# Designing an antibody Fv against FerE

Our target was FerE, a protein from Gammaproteobacteria. Its site combined largely hydrophobic strands, a loop bearing cysteine and methionine, and lysines on nearby helices.

The target sequence was: MTVYKISLINCMEQTDIECSDDEYIIDAAEKAGVELPYSCRAGACSTCVCLAISGTYDNSDQSFLDDEQISKGYLLACTAYPTSDVTMYTHLEKNLY

The starting Fv was: VH: QVQLQESGPGLVKPSETLSLTCTVSGFSVSSYQLHWVRQAPGKGLEWLGVIDNDGDTNYNTPFTSRLTISVDTSKNQFSLKLSSVTAADTAVYYCAREDALVFDHWGQGTLVTVSS VL: EIVLTQSPDFQSVTPKEKVTITCRASQSVHYTLHWYQQKPDQSPKLLIKHGSNLESGIPSRFSGSGSGTDFTLTINSLEAEDAATYYCQQLQENTSTFGQGTKLEIK

Folding the sequences together gives this model.
């Protein structure tokens, strides 16, 4: 188990959390007291969408985003595991539509 | 292929309303945040405002009383109206698409001259 | 309101030299800082996004660095075609501002 730093940027505020490689990013955020939006928590909707600008992650459990959205850096925090330190923008559901 | 193209009159009289249309192709106007930017001759880029996927707008502060951005989904277009223009509004006007928090495509720009 | 201040305003440069342009934000923009190239009578062209991410199709001699308030665009081994005006841009939730621009000319 490797623990990574996840930098969450909401508008002008950056919050760093720790997330292990076997823990979903939304769950690690909850442990750290950071509220991220969610609805289904199963990777079947867009409510928890974030945009990664650096780092790597495993998003294989998600079922909502298409390949183009994934290639742009979109991920669902409710089903993504970090595989490195990650920097991402949060609260982006509106930007997706 | 993503494209944006500005159109409208190149000459507008002072105190009148400047009206421009951006026609887009390769994407739906309702699926992206869409911006207007202008550039006075020999000057830098100035952001004017945005319209989002829900039709909500936000304008650069100096323009809040004069600027209207709107969308026409049936024509796949969005528009700019700037009221009460003066010579200071002479500029090249650009439309731009935002995707993933960056302007990834710009129109060619259209010069609008405000002159009596 | 976030003000972006570029330096220098103008630079006359020799081909094959390294060129550095800076952009300073009046408050932190974290990583939402982008660089554009604009040639005369053309629309701006995206070079660098999110501080350091090179846009597809842009030559590798362009690079970006920085975060927060201090950002740098670097052109390693300048080409004649790189003569242009360069702008930084911040893009936050539903607002944006541009730097005043940096004009590069070839000696």
């Amino acid at each position: 188990m490797t623990v990574y730093k996840i930098s969450l940027i909401n508008c002008m505020e950056q919050t760093d959390i720790e997330c292990s490689d076997d823990e979903y990013i939304i769950d690690a955020a909850e442990k750290a007291g950071v509220e991220l939006p969610y609805s289904c928590r199963a990777g079947a909707c867009s409510t928890c969408v974030c945009l990664a600008i650096s780092g790597t992650y495993d998003n294989s459990d998600q079922s909502f985003l298409d390949d183009e959205q994934i290639s742009k850096g979109y991920l669902l925090a409710c089903t993504a595991y970090p595989t490195s330190d990650v920097t991402m923008y949060t609260h982006l559901e509106k930007n997706l539509y | 292929q993503v494209q944006l193209q500005e159109s409208g009159p190149g000459l507008v009289k002072p105190s009148e309303t400047l009206s421009l249309t951006c026609t887009v192709s390769g994407f739906s106007v309702s699926s992206y945040q869409l911006h207007w930017v202008r550039q006075a001759p020999g000057k830098g880029l100035e952001w004017l405002g945005v319209i989002d996927n829900d039709g909500d707008t936000n304008y650069n502060t100096p323009f809040t009383s004069r600027l209207t951005i709107s969308v026409d989904t049936s024509k796949n277009q969005f528009s700019l109206k700037l009221s009460s223009v003066t010579a200071a509004d002479t500029a090249v006007y650009y439309c731009a698409r935002e995707d993933a928090l960056v302007f990834d495509h710009w129109g060619q720009g259209t010069l609008v001259t405000v002159s009596s | 309101e976030i003000v972006l201040t570029q330096s220098p305003d103008f630079q006359s440069v020799t081909p094959k030299e390294k060129v550095t342009i800076t952009c300073r934000a009046s408050q932190s923009v974290h990583y939402t800082l982008h660089w554009y190239q604009q040639k005369p009578d053309q629309s701006p062209k995206l070079l660098i996004k999110h501080g350091s991410n090179l846009e597809s199709g842009i030559p590798s001699r362009f690079s970006g660095s920085g975060s927060g308030t201090d950002f740098t665009l670097t052109i390693n081994s300048l080409e004649a075609e790189d003569a242009a005006t360069y702008y930084c841009q911040q893009l936050q939730e539903n607002t944006s501002t541009f730097g005043q621009g940096t004009k590069l000319e070839i000696k």

Every binding verdict here came from scoring predicted structures, so structures and outcomes alike were computed rather than measured. Binder residues carry HC or LC, for heavy or light chain, and unprefixed residues belong to the target. Numbering is sequential along each chain, not by an antibody scheme. Each round began from the best design so far, the template.

1. We began with HC tyrosine 32 to leucine and HC leucine 101 to isoleucine. The tyrosine had grazed Lys72, and the leucine had rested on Leu51 and Tyr89. The pair was predicted to render the binder neither more nor less potent, so the template stood. HC Ile101 kept those partners and added Leu92, suggesting that this hydrophobic patch accepted either isomer.

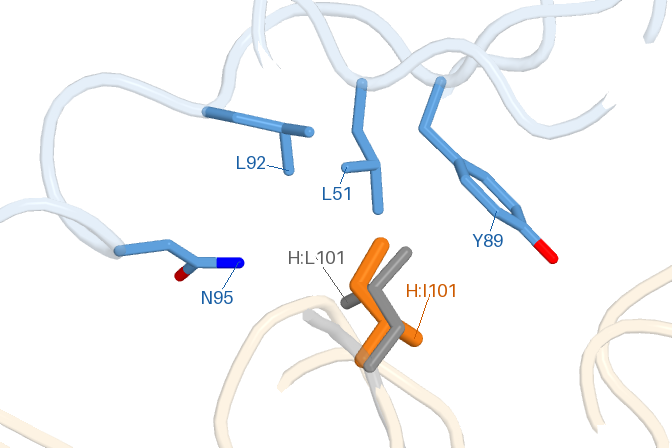
HC leucine 101 to isoleucine is shown with Leu51, Tyr89 and Leu92, the old side chain gray, the new one orange and target residues blue. Each close-up shows one of several predicted models, with close polar atoms joined by dashes; the text goes by what most predictions agree on, which may be fewer bonds.

2. Next came HC asparagine 53 to serine and LC glutamine 92 to serine. The asparagine had lain against Tyr97 and hydrogen-bonded to its backbone, while the glutamine had met Met12. The prediction flagged a possible lack of effect on affinity, and neither mutation was kept. The hydrogen bond vanished and the Met12 contact faded, so both probably contributed little.

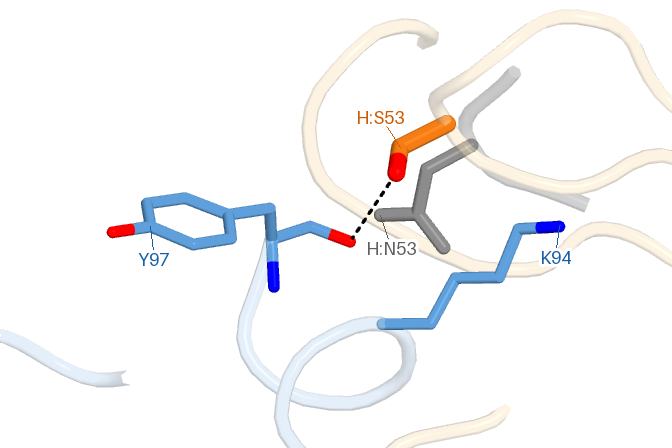
HC asparagine 53 to serine appears beside target Lys94 and Tyr97.

3. This round paired HC asparagine 53 to aspartate, at that Tyr97 contact, with LC threonine 32 to isoleucine. The threonine had hydrogen-bonded to Tyr89 through backbone and side chain. With both applied, binding was expected to go down sharply, and we kept the template. The variant could not be placed reliably on FerE, so contacts could not explain the loss.

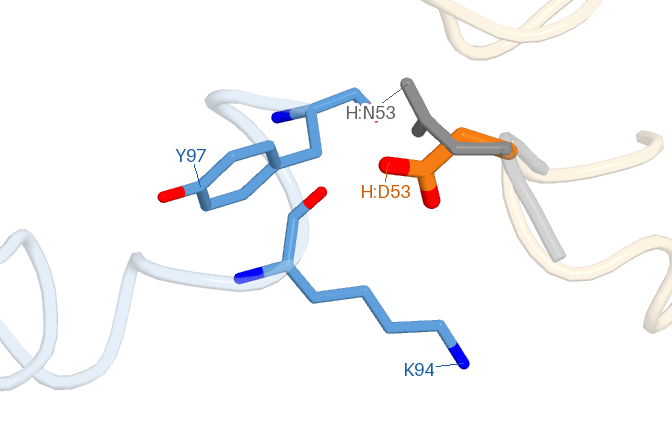
HC asparagine 53 to aspartate is laid onto the earlier design's pose, with target Lys94 and Tyr97.

4. HC glutamine 33 to methionine came with HC aspartate 52 to glycine. The glutamine had hydrogen-bonded to Asn95, and the aspartate had formed a salt bridge with Lys94. Modelled binding stayed about level, leaving the template unchanged. Neither replacement held a steady contact, which suggested that these polar links were dispensable.

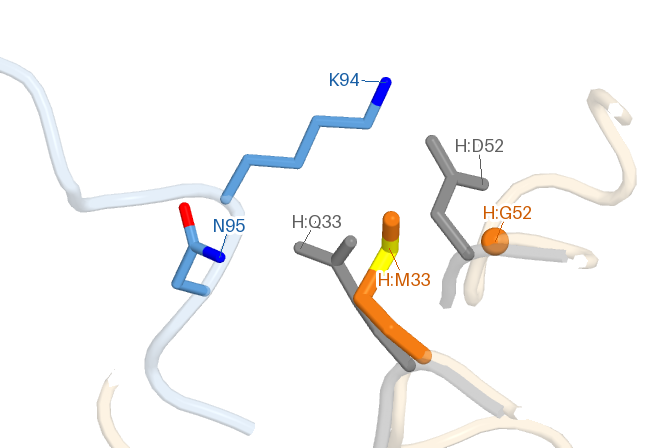
HC glutamine 33 to methionine and HC aspartate 52 to glycine appear with target Lys94 and Asn95.

5. We then tried HC aspartate 99 to glutamate with LC glutamine 92 to serine. The aspartate had formed a salt bridge with Lys72, and the glutamine had touched Met12. Set against the template, this was a roughly equivalent binder in prediction and was not adopted. HC Glu99 kept the bridge and hydrogen-bonded to Tyr74, so either acid apparently fitted.

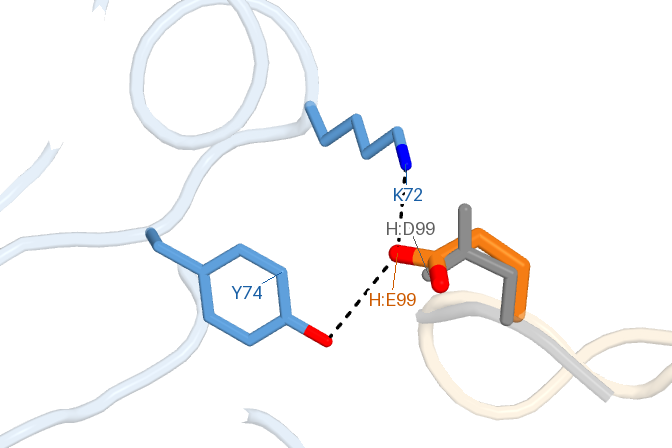
HC aspartate 99 to glutamate is drawn with target Lys72 and Tyr74.

6. In the first light-chain binding loop, we changed LC histidine 30 to valine. The histidine had touched Ile9, Met12 and Gln14, hydrogen-bonding to Gln14 and the Met12 backbone. The mutation rendered the binder more potent in prediction, and this became the template. LC Val30 gave up those bonds but stayed against Ile9 and Met12, while LC Val29 gained contact with Met12 and LC His50 with Tyr89. A compact nonpolar side chain probably let the loop settle better on this hydrophobic surface.

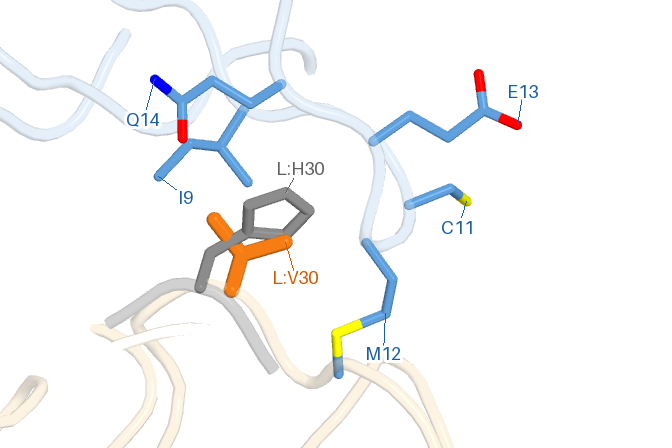
LC histidine 30 to valine is shown with target Ile9, Met12 and Gln14.

7. LC serine 28 to arginine altered a residue that had only brushed Met12. The computation flagged a possible affinity loss, and the serine stayed. The arginine made no closer contact, while LC Thr32 lost its side-chain hydrogen bond to Tyr89. These small shifts offered no clear explanation.

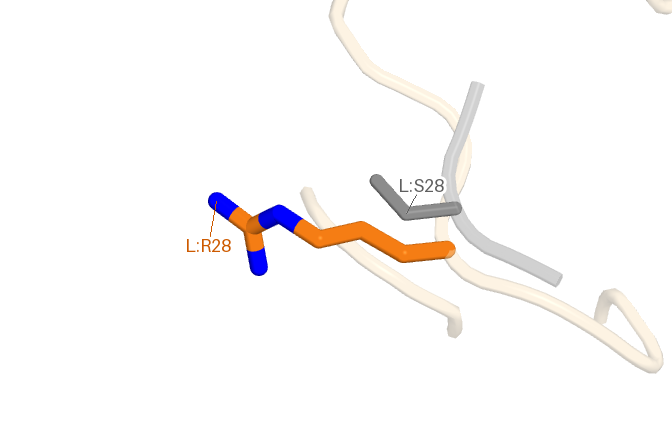
LC serine 28 to arginine is shown with no target residue near enough to draw.

8. HC serine 31 to phenylalanine accompanied HC alanine 100 to phenylalanine. The serine had skimmed Tyr97, while the alanine had sat on Leu51, its backbone hydrogen-bonded to Tyr74. With these applied, binding was predicted to go down steeply, and both were discarded. No dependable bound structure emerged. Crowding at HC 100 was plausible, but neither mutation was tested alone.

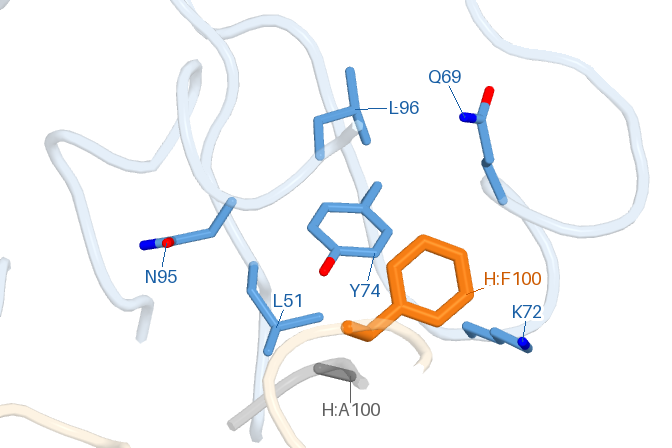
HC alanine 100 to phenylalanine appears among target Leu51, Lys72 and Tyr74.

9. HC leucine 101 to isoleucine returned, now with LC glutamate 93 to leucine. The former residue had contacted Leu51, Tyr89 and Leu92, and the latter had scarcely reached Cys11. Computed binding stayed roughly level, so the template remained. HC Ile101 held the same partners and LC Leu93 leaned on Cys11, a contact that seemed to add little.

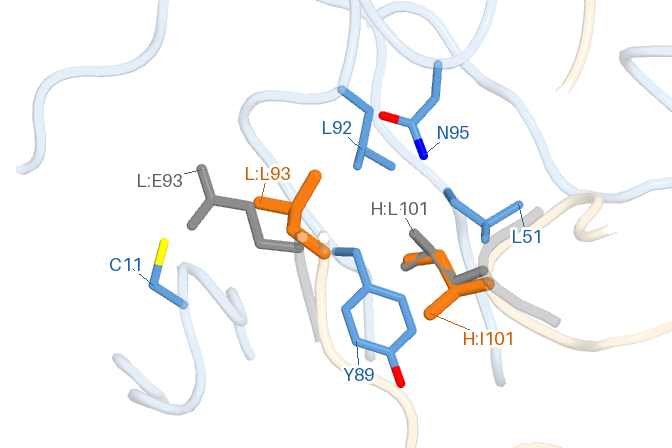
HC leucine 101 to isoleucine and LC glutamate 93 to leucine appear with target Cys11, Leu51, Tyr89 and Leu92.

10. Next were HC alanine 100 to leucine and LC asparagine 53 to isoleucine. The alanine had met Leu51 and Tyr74, and the asparagine had hydrogen-bonded to the backbone of target Ile53. Against the template, this was a far weaker predicted binder and was dropped. HC Leu100 pressed on Leu51, Lys72 and Tyr74, but HC Asp99 lost its packing against Lys72, and HC Leu101 left Leu51. LC Ile53 touched target Ile53 without the hydrogen bond. Displaced neighbours, the missing bond or both could have been responsible.

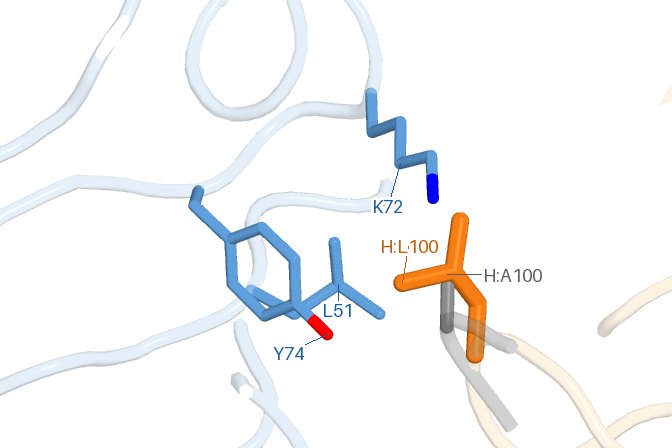
HC alanine 100 to leucine is drawn with target Leu51, Lys72 and Tyr74.

11. We combined HC tyrosine 32 to histidine with LC glutamine 92 to tyrosine. The original tyrosine had grazed Lys72 and Tyr97, and the glutamine had rested on Met12. Together they were predicted to render the binder more potent, and both entered the template. LC Tyr92 covered Cys11 as well as Met12, while HC His32 just brushed Tyr97. Broader cover of those sulfur-bearing residues may have helped, although the credit could not be divided.

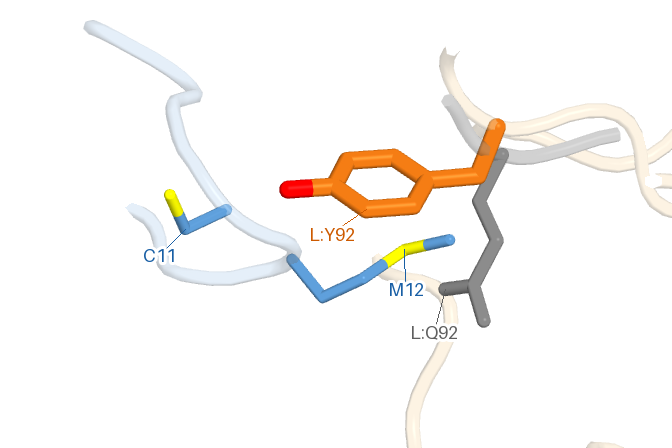
LC glutamine 92 to tyrosine is shown beside target Cys11 and Met12.

12. HC glutamine 33 to asparagine came with HC aspartate 54 to tyrosine. The glutamine had lightly touched Asn95, and the aspartate had made a salt bridge with Lys94. The prediction flagged affinity as possibly unchanged, and neither was retained. HC Asn33 hydrogen-bonded to Tyr97 and HC Tyr54 lay against Lys94, again suggesting that an individual salt bridge to this lysine was replaceable.

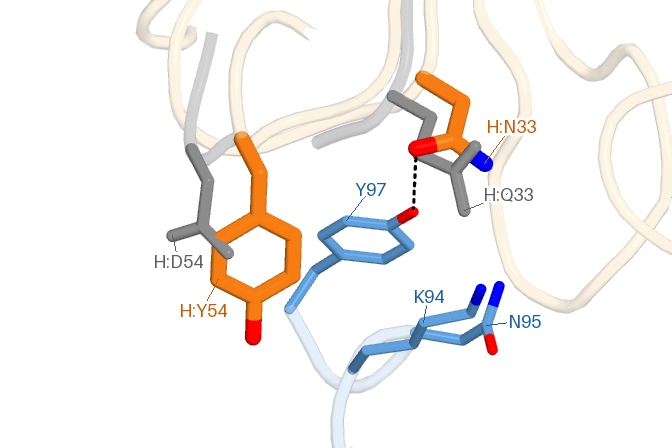
HC glutamine 33 to asparagine and HC aspartate 54 to tyrosine appear with target Lys94, Asn95 and Tyr97.

13. We then made LC tyrosine 31 to leucine and LC threonine 32 to arginine. The tyrosine had spanned Ile9, Ile53 and Thr87, its backbone bonded to Tyr89, which the threonine also touched. With both applied, binding was expected to go up, and the pair joined the template. LC Leu31 kept all those contacts except Thr87. LC Arg32 lay along Met12 and Tyr89 and hydrogen-bonded to the Cys11 backbone. Arginine's long stem and polar tip plausibly suited that arrangement, though the leucine may also have contributed.

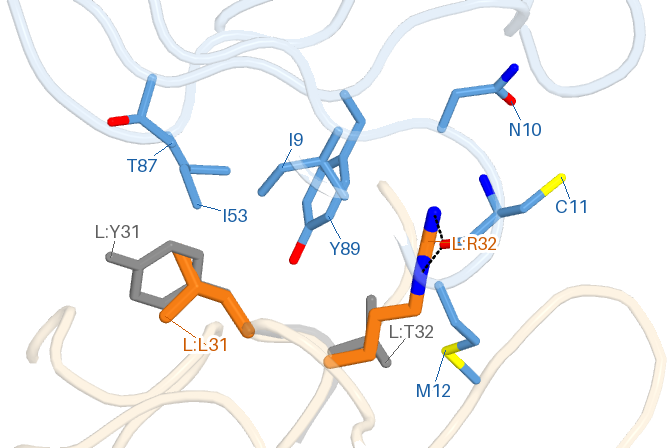
LC tyrosine 31 to leucine and LC threonine 32 to arginine appear with target Ile9, Cys11, Met12, Ile53 and Tyr89.

14. LC valine 29 to histidine changed a residue that had rested on Met12. Predicted binding dropped greatly, so the valine stayed. The histidine found no lasting contact, and LC Val30 lost Glu13, LC Leu31 lost Ile9, and LC Arg32 lost Met12. The valine probably helped shape the whole loop in a way the larger, polar ring could not.

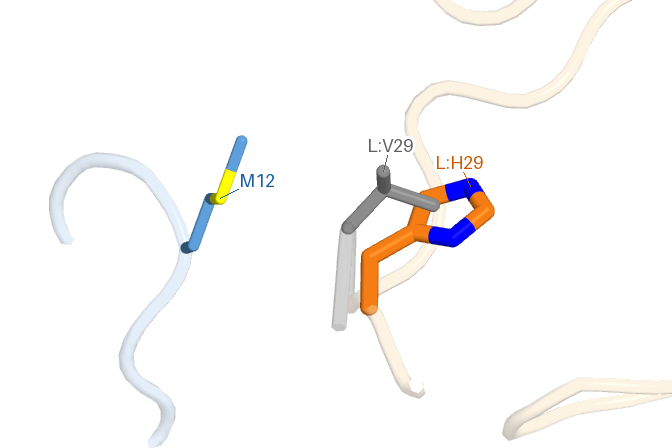
LC valine 29 to histidine is drawn with target Met12.

15. LC arginine 32 to tryptophan replaced the side chain that had joined Met12, Tyr89 and the Cys11 backbone. Set against the template, this was a much weaker binder in the model and was set aside. The tryptophan kept those contacts, including the hydrogen bond, and added Ile9, but LC Val29 came off Met12. The rigid ring may have disturbed the loop, though contacts alone hardly explained so large a loss.

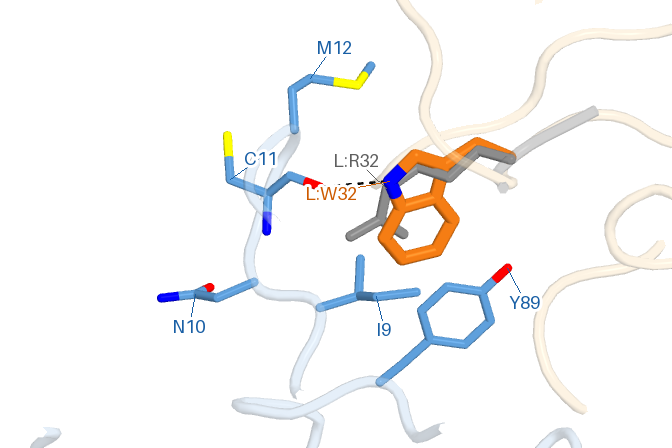
LC arginine 32 to tryptophan appears among target Ile9, Cys11, Met12 and Tyr89.

16. LC tyrosine 92 to leucine exchanged the ring that had covered Cys11 and Met12. It left the binder about equally potent in prediction, and the tyrosine remained. LC Leu92 touched only Met12, while LC Arg32 shifted its packing from Met12 to Cys11. An aromatic ring therefore seemed unnecessary in this setting.

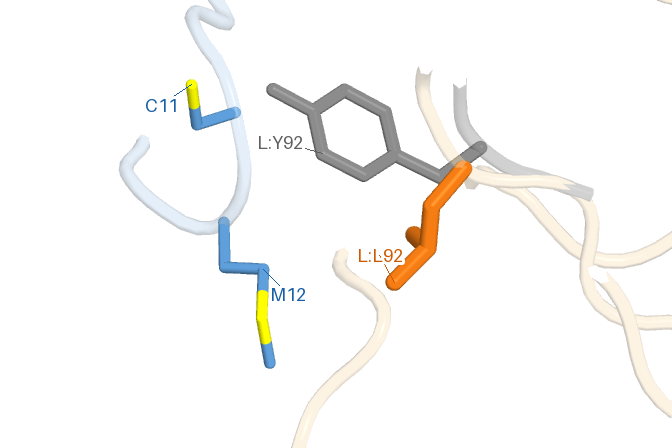
LC tyrosine 92 to leucine is shown with target Cys11 and Met12.

17. LC arginine 32 to tyrosine revisited the residue that had lain on Met12 and Tyr89 and bonded to the Cys11 backbone. The computation flagged a possible affinity loss, and we kept the arginine. The tyrosine touched Ile9, Met12 and Tyr89 but lacked the hydrogen bond, and LC Val30 lost Glu13. Since tryptophan had kept that bond and fared worse still, arginine's flexibility or charge probably mattered beyond the bond itself.

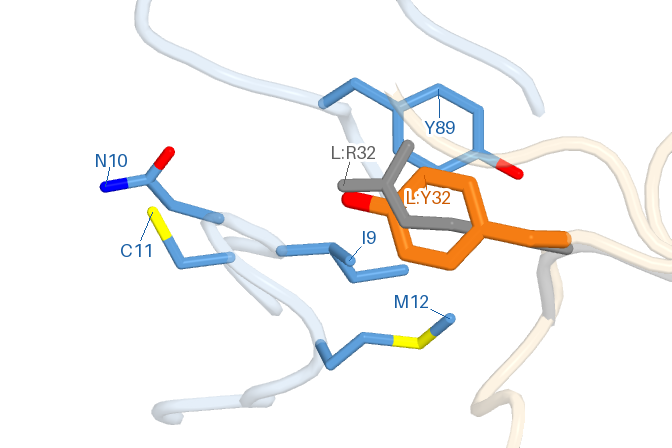
LC arginine 32 to tyrosine is drawn with target Ile9, Cys11, Met12 and Tyr89.

The best design was the template from round 13, predicted to bind far better than the start, with a confidently modelled interface. It carried HC His32, LC Val30, LC Leu31, LC Arg32 and LC Tyr92.

Its sequence was: VH: QVQLQESGPGLVKPSETLSLTCTVSGFSVSSHQLHWVRQAPGKGLEWLGVIDNDGDTNYNTPFTSRLTISVDTSKNQFSLKLSSVTAADTAVYYCAREDALVFDHWGQGTLVTVSS VL: EIVLTQSPDFQSVTPKEKVTITCRASQSVVLRLHWYQQKPDQSPKLLIKHGSNLESGIPSRFSGSGSGTDFTLTINSLEAEDAATYYCQQLYENTSTFGQGTKLEIK

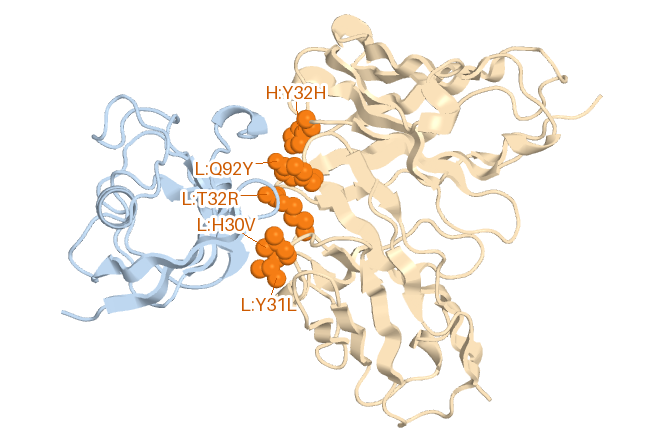
The whole final complex shows the target in pale blue and the binder in pale orange, with side chains that differ from the start as orange spheres.

So what did FerE want from a binder? The predictions favored a light-chain loop fitted closely over Ile9, Met12, Ile53 and Tyr89, with aliphatic side chains at LC 29, 30 and 31 and a flexible arginine at LC 32 reaching the Cys11 backbone. Tyrosine or leucine at LC 92 covered Met12, while LC His50 and LC Asn53 supplied hydrogen bonds to Tyr89 and the target's Ile53 backbone. On the heavy chain, the favored designs had an acid at HC 99 facing Lys72, a small alanine at HC 100, and leucine or isoleucine at HC 101 against Leu51, Tyr89 and Leu92.

Reworking the polar contacts around Lys94, Asn95 and Tyr97 offered little predicted benefit. The predictions argued against arginine at LC 28, histidine at LC 29 or 30, and aromatic rings at LC 32. They also cautioned against bulk at HC 100, phenylalanine at HC 31, aspartate at HC 53, and isoleucine at LC 32 or LC 53, although those mutations were only ever seen in pairs.